Editing a minibinder against an ABM domain-containing protein

The target was an ABM domain-containing protein from the fungal group leotiomyceta, and the sequence used may be just one domain of it.

Target sequence: MVYTIVVHLYAKPEAEAISKLKAKLVEASQVYSKDKETLSWFVMQDTSDERKFTIVERYLKESSQTYHLNNPYWKTFDPYVLPLLDAPMDLRRFEEMDTAQPGLAGKGPHVHEDSLDDTTVSSMYKDAE

The starting minibinder had 63 residues: GPKIPKDKADKAAEISKEIKEEYKKEKDPAEGRKLTRMHLQMWLQQRFDEKSAKYLLKKFMKQ

Structure prediction before any mutation:
């Protein structure tokens, strides 16, 4: 089962700290995405607060994180990032739930060709009102 | 305390010494201690469960 880690980082308010953190996170994504059994290691900036960043790390299975943890790049990344932060890192661990449709076995959700319309939603979710 | 395998505990102690050394050169000792704690916490959180990480952090910050 895919093992997911979500990390929240909060930058210091200075524009230089925000800019440095953003650039370093891009570099880290490029490095760590290549780790063995790492499905993705991607980074995001909040749309309302530029000081907020989130990392989503997806591994083939829980033991797969070990390849990431053994990458020596952390000796460069960690000490660079920490002085740029205004709060301790928030790290949470998850198992990805299987949301695949029956008969479409694979990883991640199926992309629908159409959205639900008001007629469909009204008939399906009338008791949700 | 929590049951932590000896090899993992020894590695954590080794890393703790390296992290403390990294921030000894910080001009402000209070900032150096803050960065040490944050870095050690980041390293431990990624490698240990919550109880073990808190235990080791407290132990190493007393040293």
């Amino acid at each position: 089962m895919v093992y997911t880690i979500v990390v929240h980082l909060y930058a210091k308010p200075e524009a230089e700290a925000i800019s440095k953190l953003k650039a370093k996170l891009v570099e880290a994504s490029q490095v760590y995405s290549k780790d063995k059994e790492t499905l993705s290691w991607f980074v995001m900036q909040d749309t309302s607060d530029e000081r907020k960043f989130t990392i989503v790390e997806r591994y083939l299975k829980e033991s797969s994180q070990t390849y990431h943890l053994n990458n020596p790049y952390w000796k460069t990344f960690d000490p660079y990032v920490l002085p740029l932060l205004d709060a301790p890192m928030d790290l949470r661990r998850f198992e990805e739930m299987d949301t695949a449709q029956p008969g479409l076995a694979g990883k991640g959700p199926h992309v629908h060709e159409d959205s639900l319309d008001d007629t469909t939603v009204s008939s399906m979710y009338k008791d949700a009102e | 305390g929590p049951k932590i395998p000896k090899d993992k505990a020894d590695k954590a102690a080794e890393i703790s010494k390296e992290i403390k050394e990294e921030y000894k050169k910080e001009k402000d000792p209070a900032e150096g201690r803050k960065l040490t704690r944050m870095h050690l916490q980041m390293w431990l959180q990624q490698r240990f469960d919550e109880k073990s990480a808190k235990y080791l952090l407290k132990k190493f910050m007393k040293q």

The site combined a helical surface of the target (Gln65, Leu69, Trp74, Phe77, Asp78, Pro79, Leu82 and Pro83) with strand residues such as Leu91 and Arg93 and loop residues such as Pro88 and Met89. The starting binder met it mainly through its second helix, with Ile15 reaching in from the first. All structures and outcomes described here came from computational prediction, and none was measured in an experiment. Each step was made on the best design so far, the incumbent, and compared with it.

Step 1. Judged against the starting design, H39Q with Q46K conferred improved predicted binding. Both positions lay in the binder's second helix. Gln39 kept the histidine's contacts with target Pro79 and Leu82 but gave up Asp78. Lys46 retained the backbone hydrogen bonds to target Gln65 and Arg93, traded Leu91 for Met89, and formed a salt bridge with Asp78. Pairing opposite charges may have helped, although neither edit was tested alone. Both were carried forward.

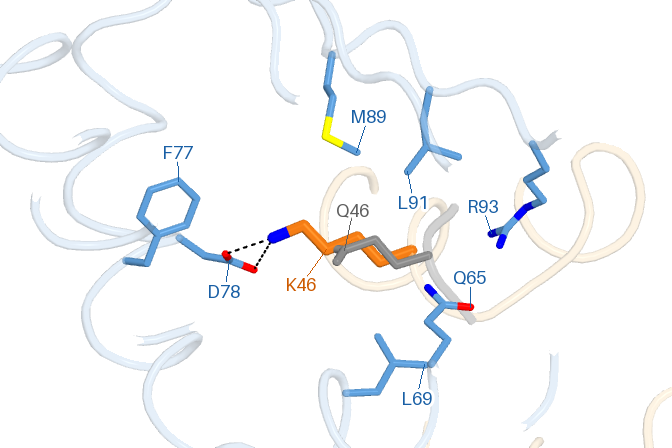
Q46K among target Gln65, Asp78, Met89, Leu91 and Arg93, with the old side chain gray, the new one orange and the target's residues blue. These views use one predicted model apiece and draw its polar contacts as dashes; the text counts only contacts that most of the models share.

Step 2. Applied to the incumbent, R47I was predicted to be strongly detrimental to binding. Arg47, at the end of the binder's second helix, had rested against target Leu69 and hydrogen-bonded to its backbone. Isoleucine kept the nonpolar contact, but its side chain cannot donate a hydrogen bond. New contacts from binder Glu18 and Ile19 to target Lys75 and Trp74 did not compensate, suggesting that the arginine was an anchor. The edit was dropped.

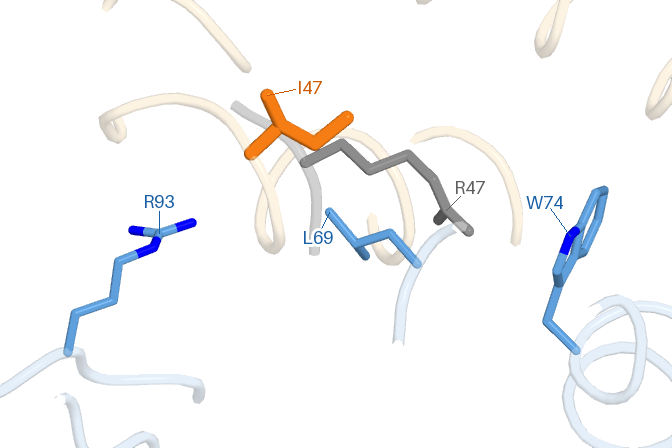
R47I beside target Leu69, Trp74 and Arg93.

Step 3. With Q45F, binding was expected to be comparable. Binder Gln45, in the second helix, had lain against target Met89 and bonded to its backbone. Phenylalanine lost both interactions while keeping the main-chain hydrogen bond to target Arg93. Binder Gln41 took over the bond to the Met89 backbone, which may have offset the loss. The incumbent stayed.

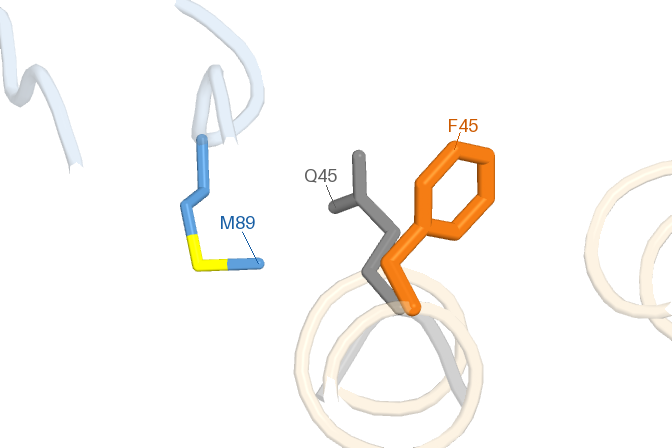
Q45F next to target Met89.

Step 4. Q41R with F48L versus the incumbent was a tie in predicted binding. The longer Arg41 turned a glancing contact with target Pro88 into a fuller one. In the loop after the binder's second helix, Leu48 made the same backbone hydrogen bond to target Arg93 as phenylalanine had, an interaction that needs no aromatic ring. Neither edit was kept.

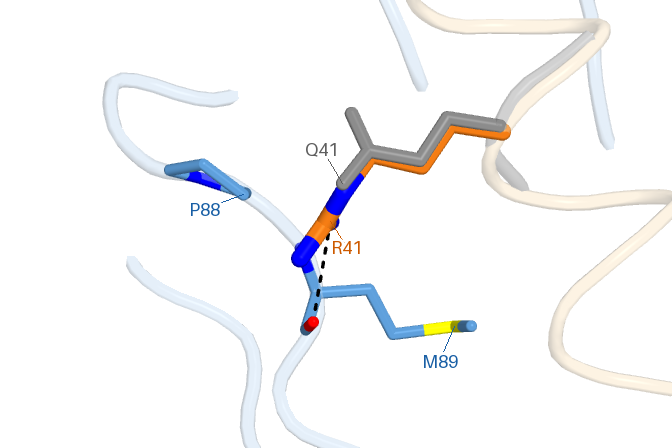
Q41R near target Pro88 and Met89.

Step 5. Compared with the incumbent, L35R with K46I gave diminished modelled binding. Binder Leu35, in the second helix, had no stable contact in this incumbent, and arginine only grazed target Leu82. Ile46 preserved the backbone bonds and lay against target Met89 and Leu91, but could not pair with Asp78. The lost charge pair, a beta-branched residue in a helix, or a new charge beside a nonpolar patch could each have contributed. The pair was discarded.

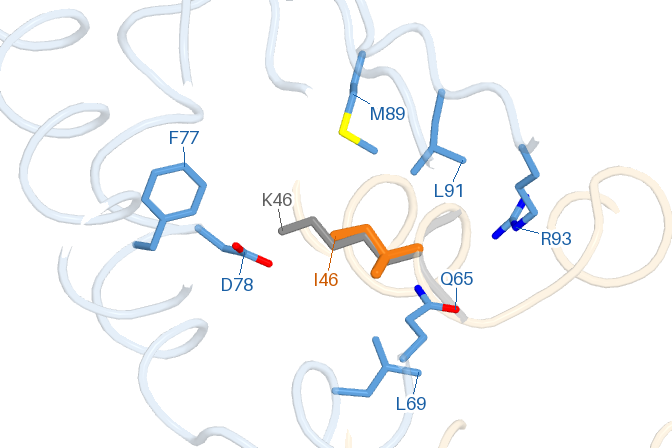
K46I with target Gln65, Asp78, Met89, Leu91 and Arg93.

Step 6. Q39V with F48S was predicted to be highly detrimental to binding. Where binder Gln39 had covered target Pro79 and Leu82, the shorter valine scarcely reached Leu82. Ser48 lost the backbone bond to target Arg93 and only brushed Leu69. The whole binder shifted, gaining salt bridges to target Lys12 and Asp86, while its Ile15 left target Trp74 and its Met42 left Asp78 and Met89. The smaller side chains probably supported the original seating less well, and neither was retained.

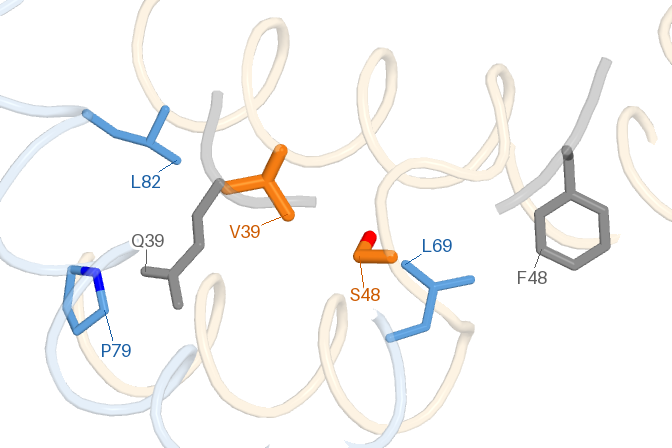
Q39V and F48S with target Leu69, Pro79 and Leu82.

Step 7. With K46R alone, predicted binding was comparable. Arginine maintained the backbone bonds to target Gln65 and Arg93, but formed its salt bridge with Glu57 instead of Asp78 and lost contact with Met89. One acidic partner apparently served about as well as the other in this setting. The binder kept Lys46.

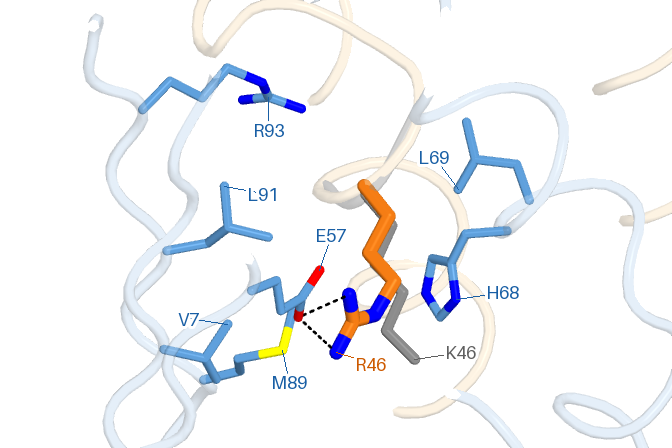
K46R among target Glu57, His68, Met89 and Arg93.

Step 8. D7E with K46Q versus the incumbent came out even in computed binding. Position 7, in the binder's first helix, made no lasting contact with either side chain. The restored Gln46 held the backbone bonds and replaced the salt bridge to target Asp78 with a hydrogen bond. This suggested that a neutral polar residue could suffice, and cautioned against crediting step 1 to the lysine's charge. The incumbent was unchanged.

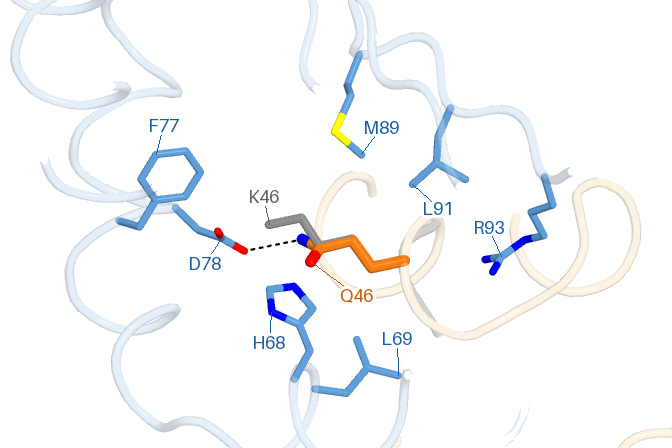
K46Q beside target Asp78, Met89, Leu91 and Arg93.

Step 9. Judged against the incumbent, M42Y conferred improved predicted binding. In the binder's second helix, methionine had touched target Asp78, Leu82 and Met89. Tyrosine kept Asp78 and Met89 and reached Leu91 in place of Leu82, so its broad ring plausibly filled the space between the target's helix and strand better. Nearby, binder Gln39 gained contact with target Asp78, binder Lys46 moved from Met89 to Leu69, and binder Gln45 let go of Met89. This variant became the incumbent.

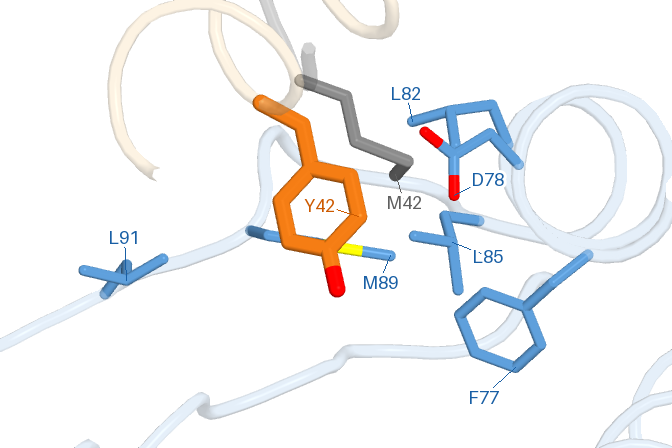
M42Y among target Asp78, Leu82, Met89 and Leu91.

Step 10. Applied to this binder, L35F with W43L was predicted to be very harmful to binding. Phe35 sat against target Pro83, just as leucine did in this incumbent. Further along the second helix, Leu43 hardly reached target Trp74, against which the binder's tryptophan had rested, and binder Gln39 lost target Pro79. Losing the contact between the large aromatic rings was the likelier cause, though it was not isolated. Both edits were dropped.

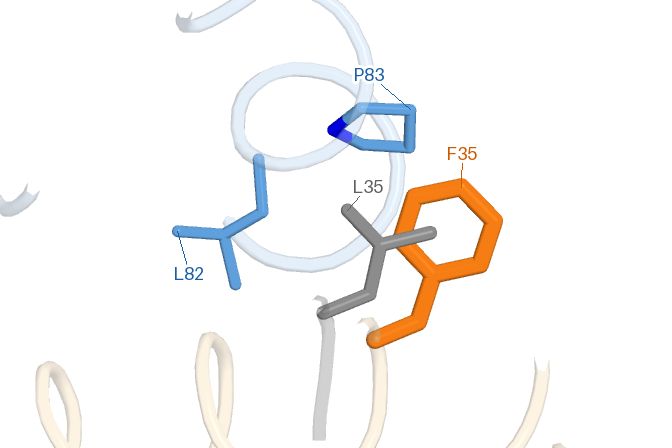
L35F next to target Leu82 and Pro83.

Step 11. With Y42V and K46L, binding was expected to be much poorer. The small Val42 held only target Met89, giving up the tyrosine's reach to Asp78 and Leu91. Leu46 contacted target Leu69 and Leu91 and kept the backbone bond to Arg93, but lost the one to Gln65. Hydrophobic character alone seemed a poor substitute for size and hydrogen bonding, and the incumbent stood.

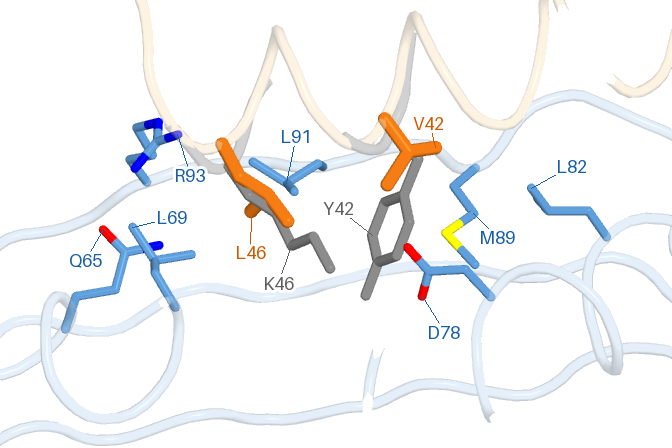
Y42V and K46L with target Gln65, Leu69, Asp78, Met89 and Leu91.

Step 12. For I15L versus the incumbent, the predicted binding advantage went to the incumbent. Both isomers touched target Trp74 from the binder's first helix, although binder Gln39 lost its contact with target Asp78. Different branching may have altered how the helices sat, but the contacts did not clearly explain the result. The binder kept Ile15.

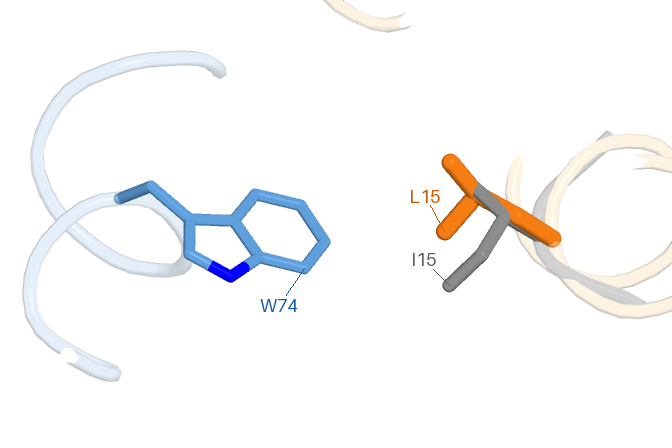
I15L beside target Trp74.

Step 13. Set against the incumbent, R47V with F48V gave greatly diminished computed binding. Val47 still touched target Leu69 but could not bond to its backbone. Val48 gained a backbone bond to target Arg93 as binder Lys46 lost its own. The binder's first helix picked up contacts with target Asn70, Trp74 and Lys75, yet, as in step 2, these apparently could not replace the arginine. Neither edit went forward.

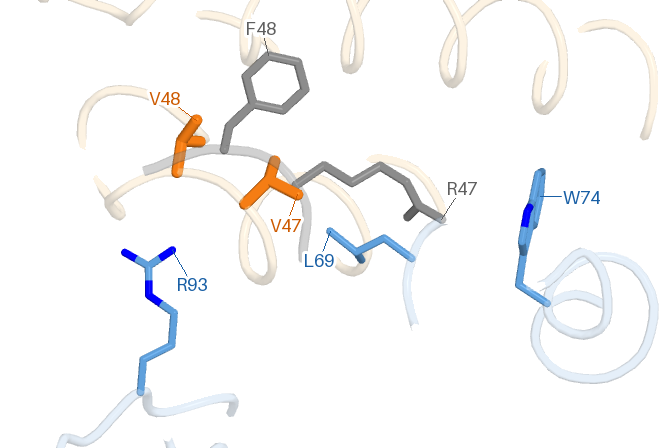
R47V and F48V near target Leu69, Trp74 and Arg93.

Step 14. Q39L with R47V was predicted to be severely detrimental to binding. Leu39 kept the glutamine's contacts and added target Trp74. Val47 again lacked the bond to the target's Leu69 backbone, while binder Leu35 and Tyr42 lost target Pro83 and Leu91, and binder Lys46 lost its bond to Arg93. Removing the arginine was the probable cause, and may have hidden any effect of Leu39. The pair was set aside.

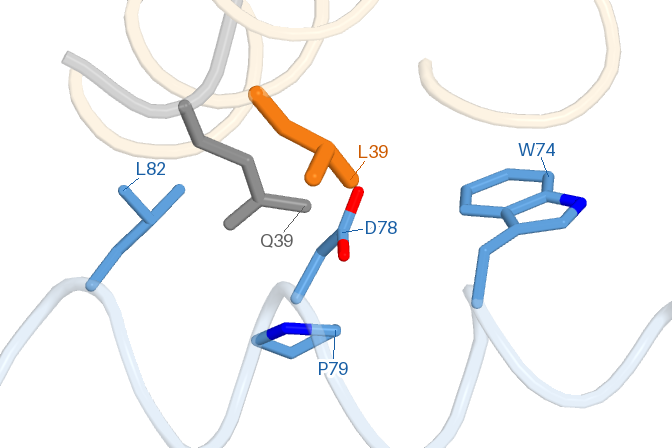
Q39L among target Trp74, Asp78, Pro79 and Leu82.

Step 15. With I15M and K46R, modelled binding was far poorer. Met15 remained against target Trp74. Arg46 kept the backbone bonds and exchanged contact with target Leu69 for a salt bridge to Glu57 and a hydrogen bond to His68. The flexible methionine may have fitted less well than isoleucine, in line with step 12. K46R could not be cleared, however, because its earlier tie predated the binder's Tyr42. Both edits were discarded.

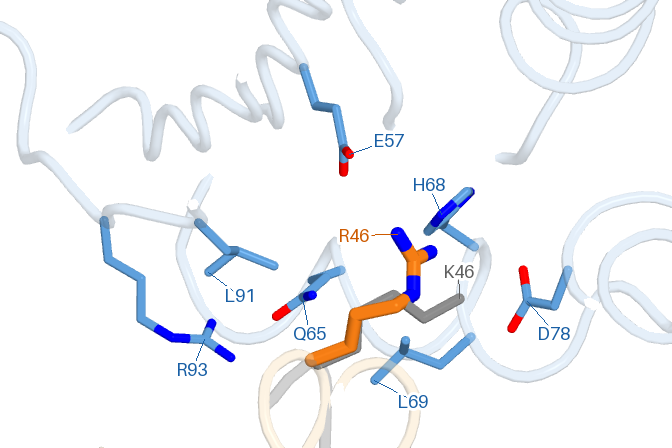
K46R with target Glu57, Gln65, His68, Leu69 and Asp78.

Step 16. E14Q with K46R versus the incumbent favored the incumbent in predicted binding. Position 14, in the binder's first helix, had no persistent contact before or after. Arg46 again engaged target Glu57 and His68 and left Leu69, this time also touching Leu91. Arginine may have suited the Tyr42 binder less well than lysine, or removing the charge at 14 may have mattered indirectly. The contacts did not settle which, and the incumbent stayed.

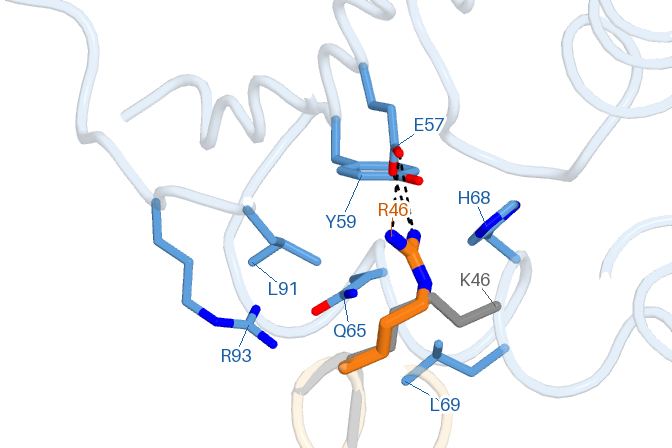
K46R beside target Glu57, Tyr59, His68, Leu69 and Leu91.

Step 17. Judged against the incumbent, Q39M with R47V conferred sharply diminished predicted binding. Met39 held target Asp78 and Pro79 but not Leu82. Val47 gained a backbone bond to target Arg93 while losing the bond to Leu69, and binder Leu35, Tyr42 and Lys46 came away from target Pro83, Leu91 and Leu69, respectively. The missing arginine was again the likeliest explanation, and neither edit was kept.

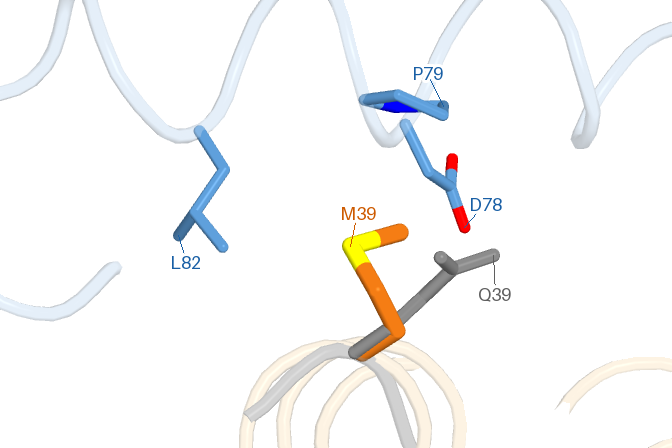
Q39M near target Asp78, Pro79 and Leu82, with the old binder superimposed on the new pose.

Step 18. Applied to the incumbent, M38Y with Y42R was predicted to be strongly detrimental to binding. Tyr38, in the second helix, kept the methionine's contacts with target Leu82 and Pro88 and added Ala87. Arg42 formed a salt bridge with target Asp78 and retained Met89, but lost Leu91. Placing a charge in these largely nonpolar surroundings may have cost more than the salt bridge returned, although extra bulk at 38 could also have hurt. The pair was dropped.

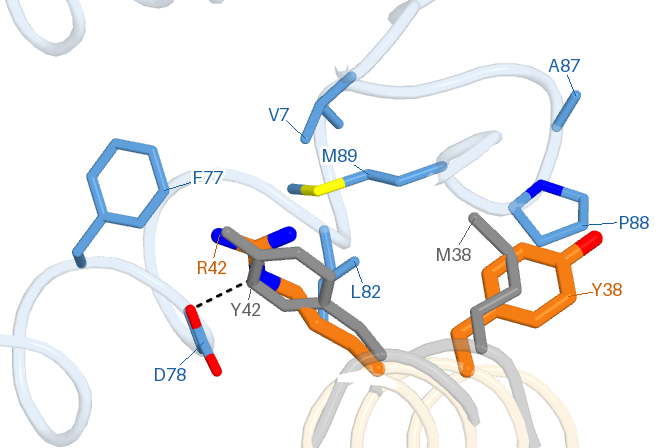
M38Y and Y42R with target Asp78, Leu82, Ala87, Pro88 and Met89.

Step 19. With E22Q and A30E, binding was expected to be better. In the binder's first helix, Gln22 just brushed target Pro79, where glutamate had made no stable contact. Position 30, in the second helix, had no steady partner on the target either way. Direct contacts therefore did not explain the gain, though moving a negative charge may have altered the electrostatics or steadied the binder's fold. Both edits were kept.

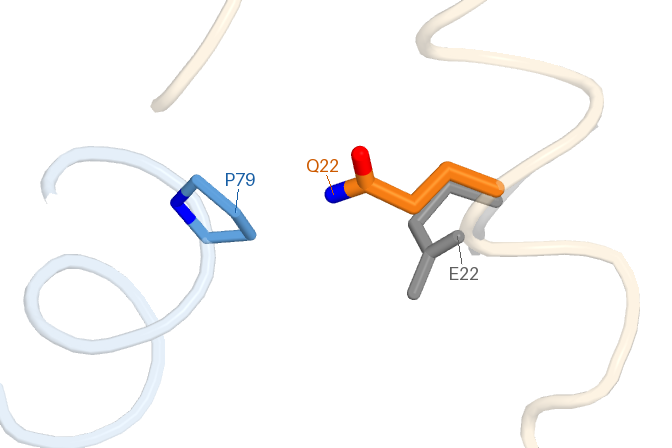
E22Q near target Pro79.

The best design overall came from step 19 and carried E22Q, A30E, H39Q, M42Y and Q46K. Its predicted binding was far better than that of the starting design. Its interface was modelled with confidence and included a salt bridge from binder Glu31 to target Lys12.

Final sequence: GPKIPKDKADKAAEISKEIKEQYKKEKDPEEGRKLTRMQLQYWLQKRFDEKSAKYLLKKFMKQ

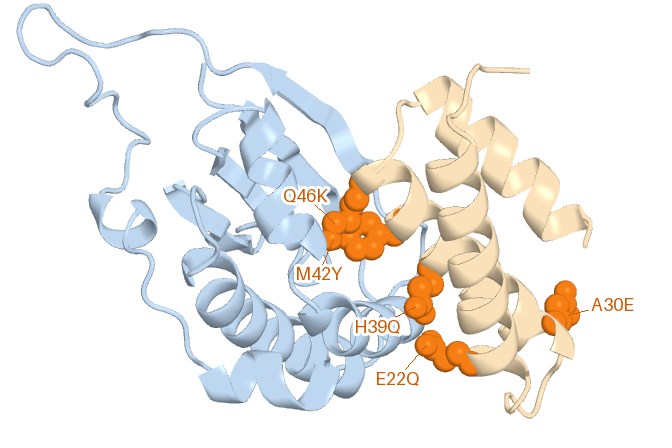
The whole final complex, with the target pale blue, the binder pale orange and the side chains that differ from the start shown as orange spheres.

For this target, the predictions favored a helix that covered the nonpolar surface and ended in hydrogen bonds to Gln65, Leu69 and Arg93. The clearest preference was for arginine at binder position 47, bonding to the target's Leu69 backbone, as every variant with isoleucine or valine there fared far worse. Tyrosine at 42, spanning target Asp78, Met89 and Leu91, gave the only gain traced to a single edit. Target Trp74 appeared best served by binder Ile15 and Trp43, although the tryptophan was only tested in a pair. Binder Leu35, Met38 and Gln39 covered the patch around target Pro79, Leu82, Pro83 and Pro88.

At binder position 46, the predictions leaned toward a long polar side chain, with lysine the safest choice alongside Tyr42, while positions 41, 45 and 48 tolerated the large replacements tried. They argued against shrinking the side chains at 39, 42, 43 or 48, putting a charge at 42, or making 46 aliphatic, though all of those warnings rested on paired edits. Above all, they favored preserving the close fit and hydrogen bonds of the second helix over trading them for extra salt bridges.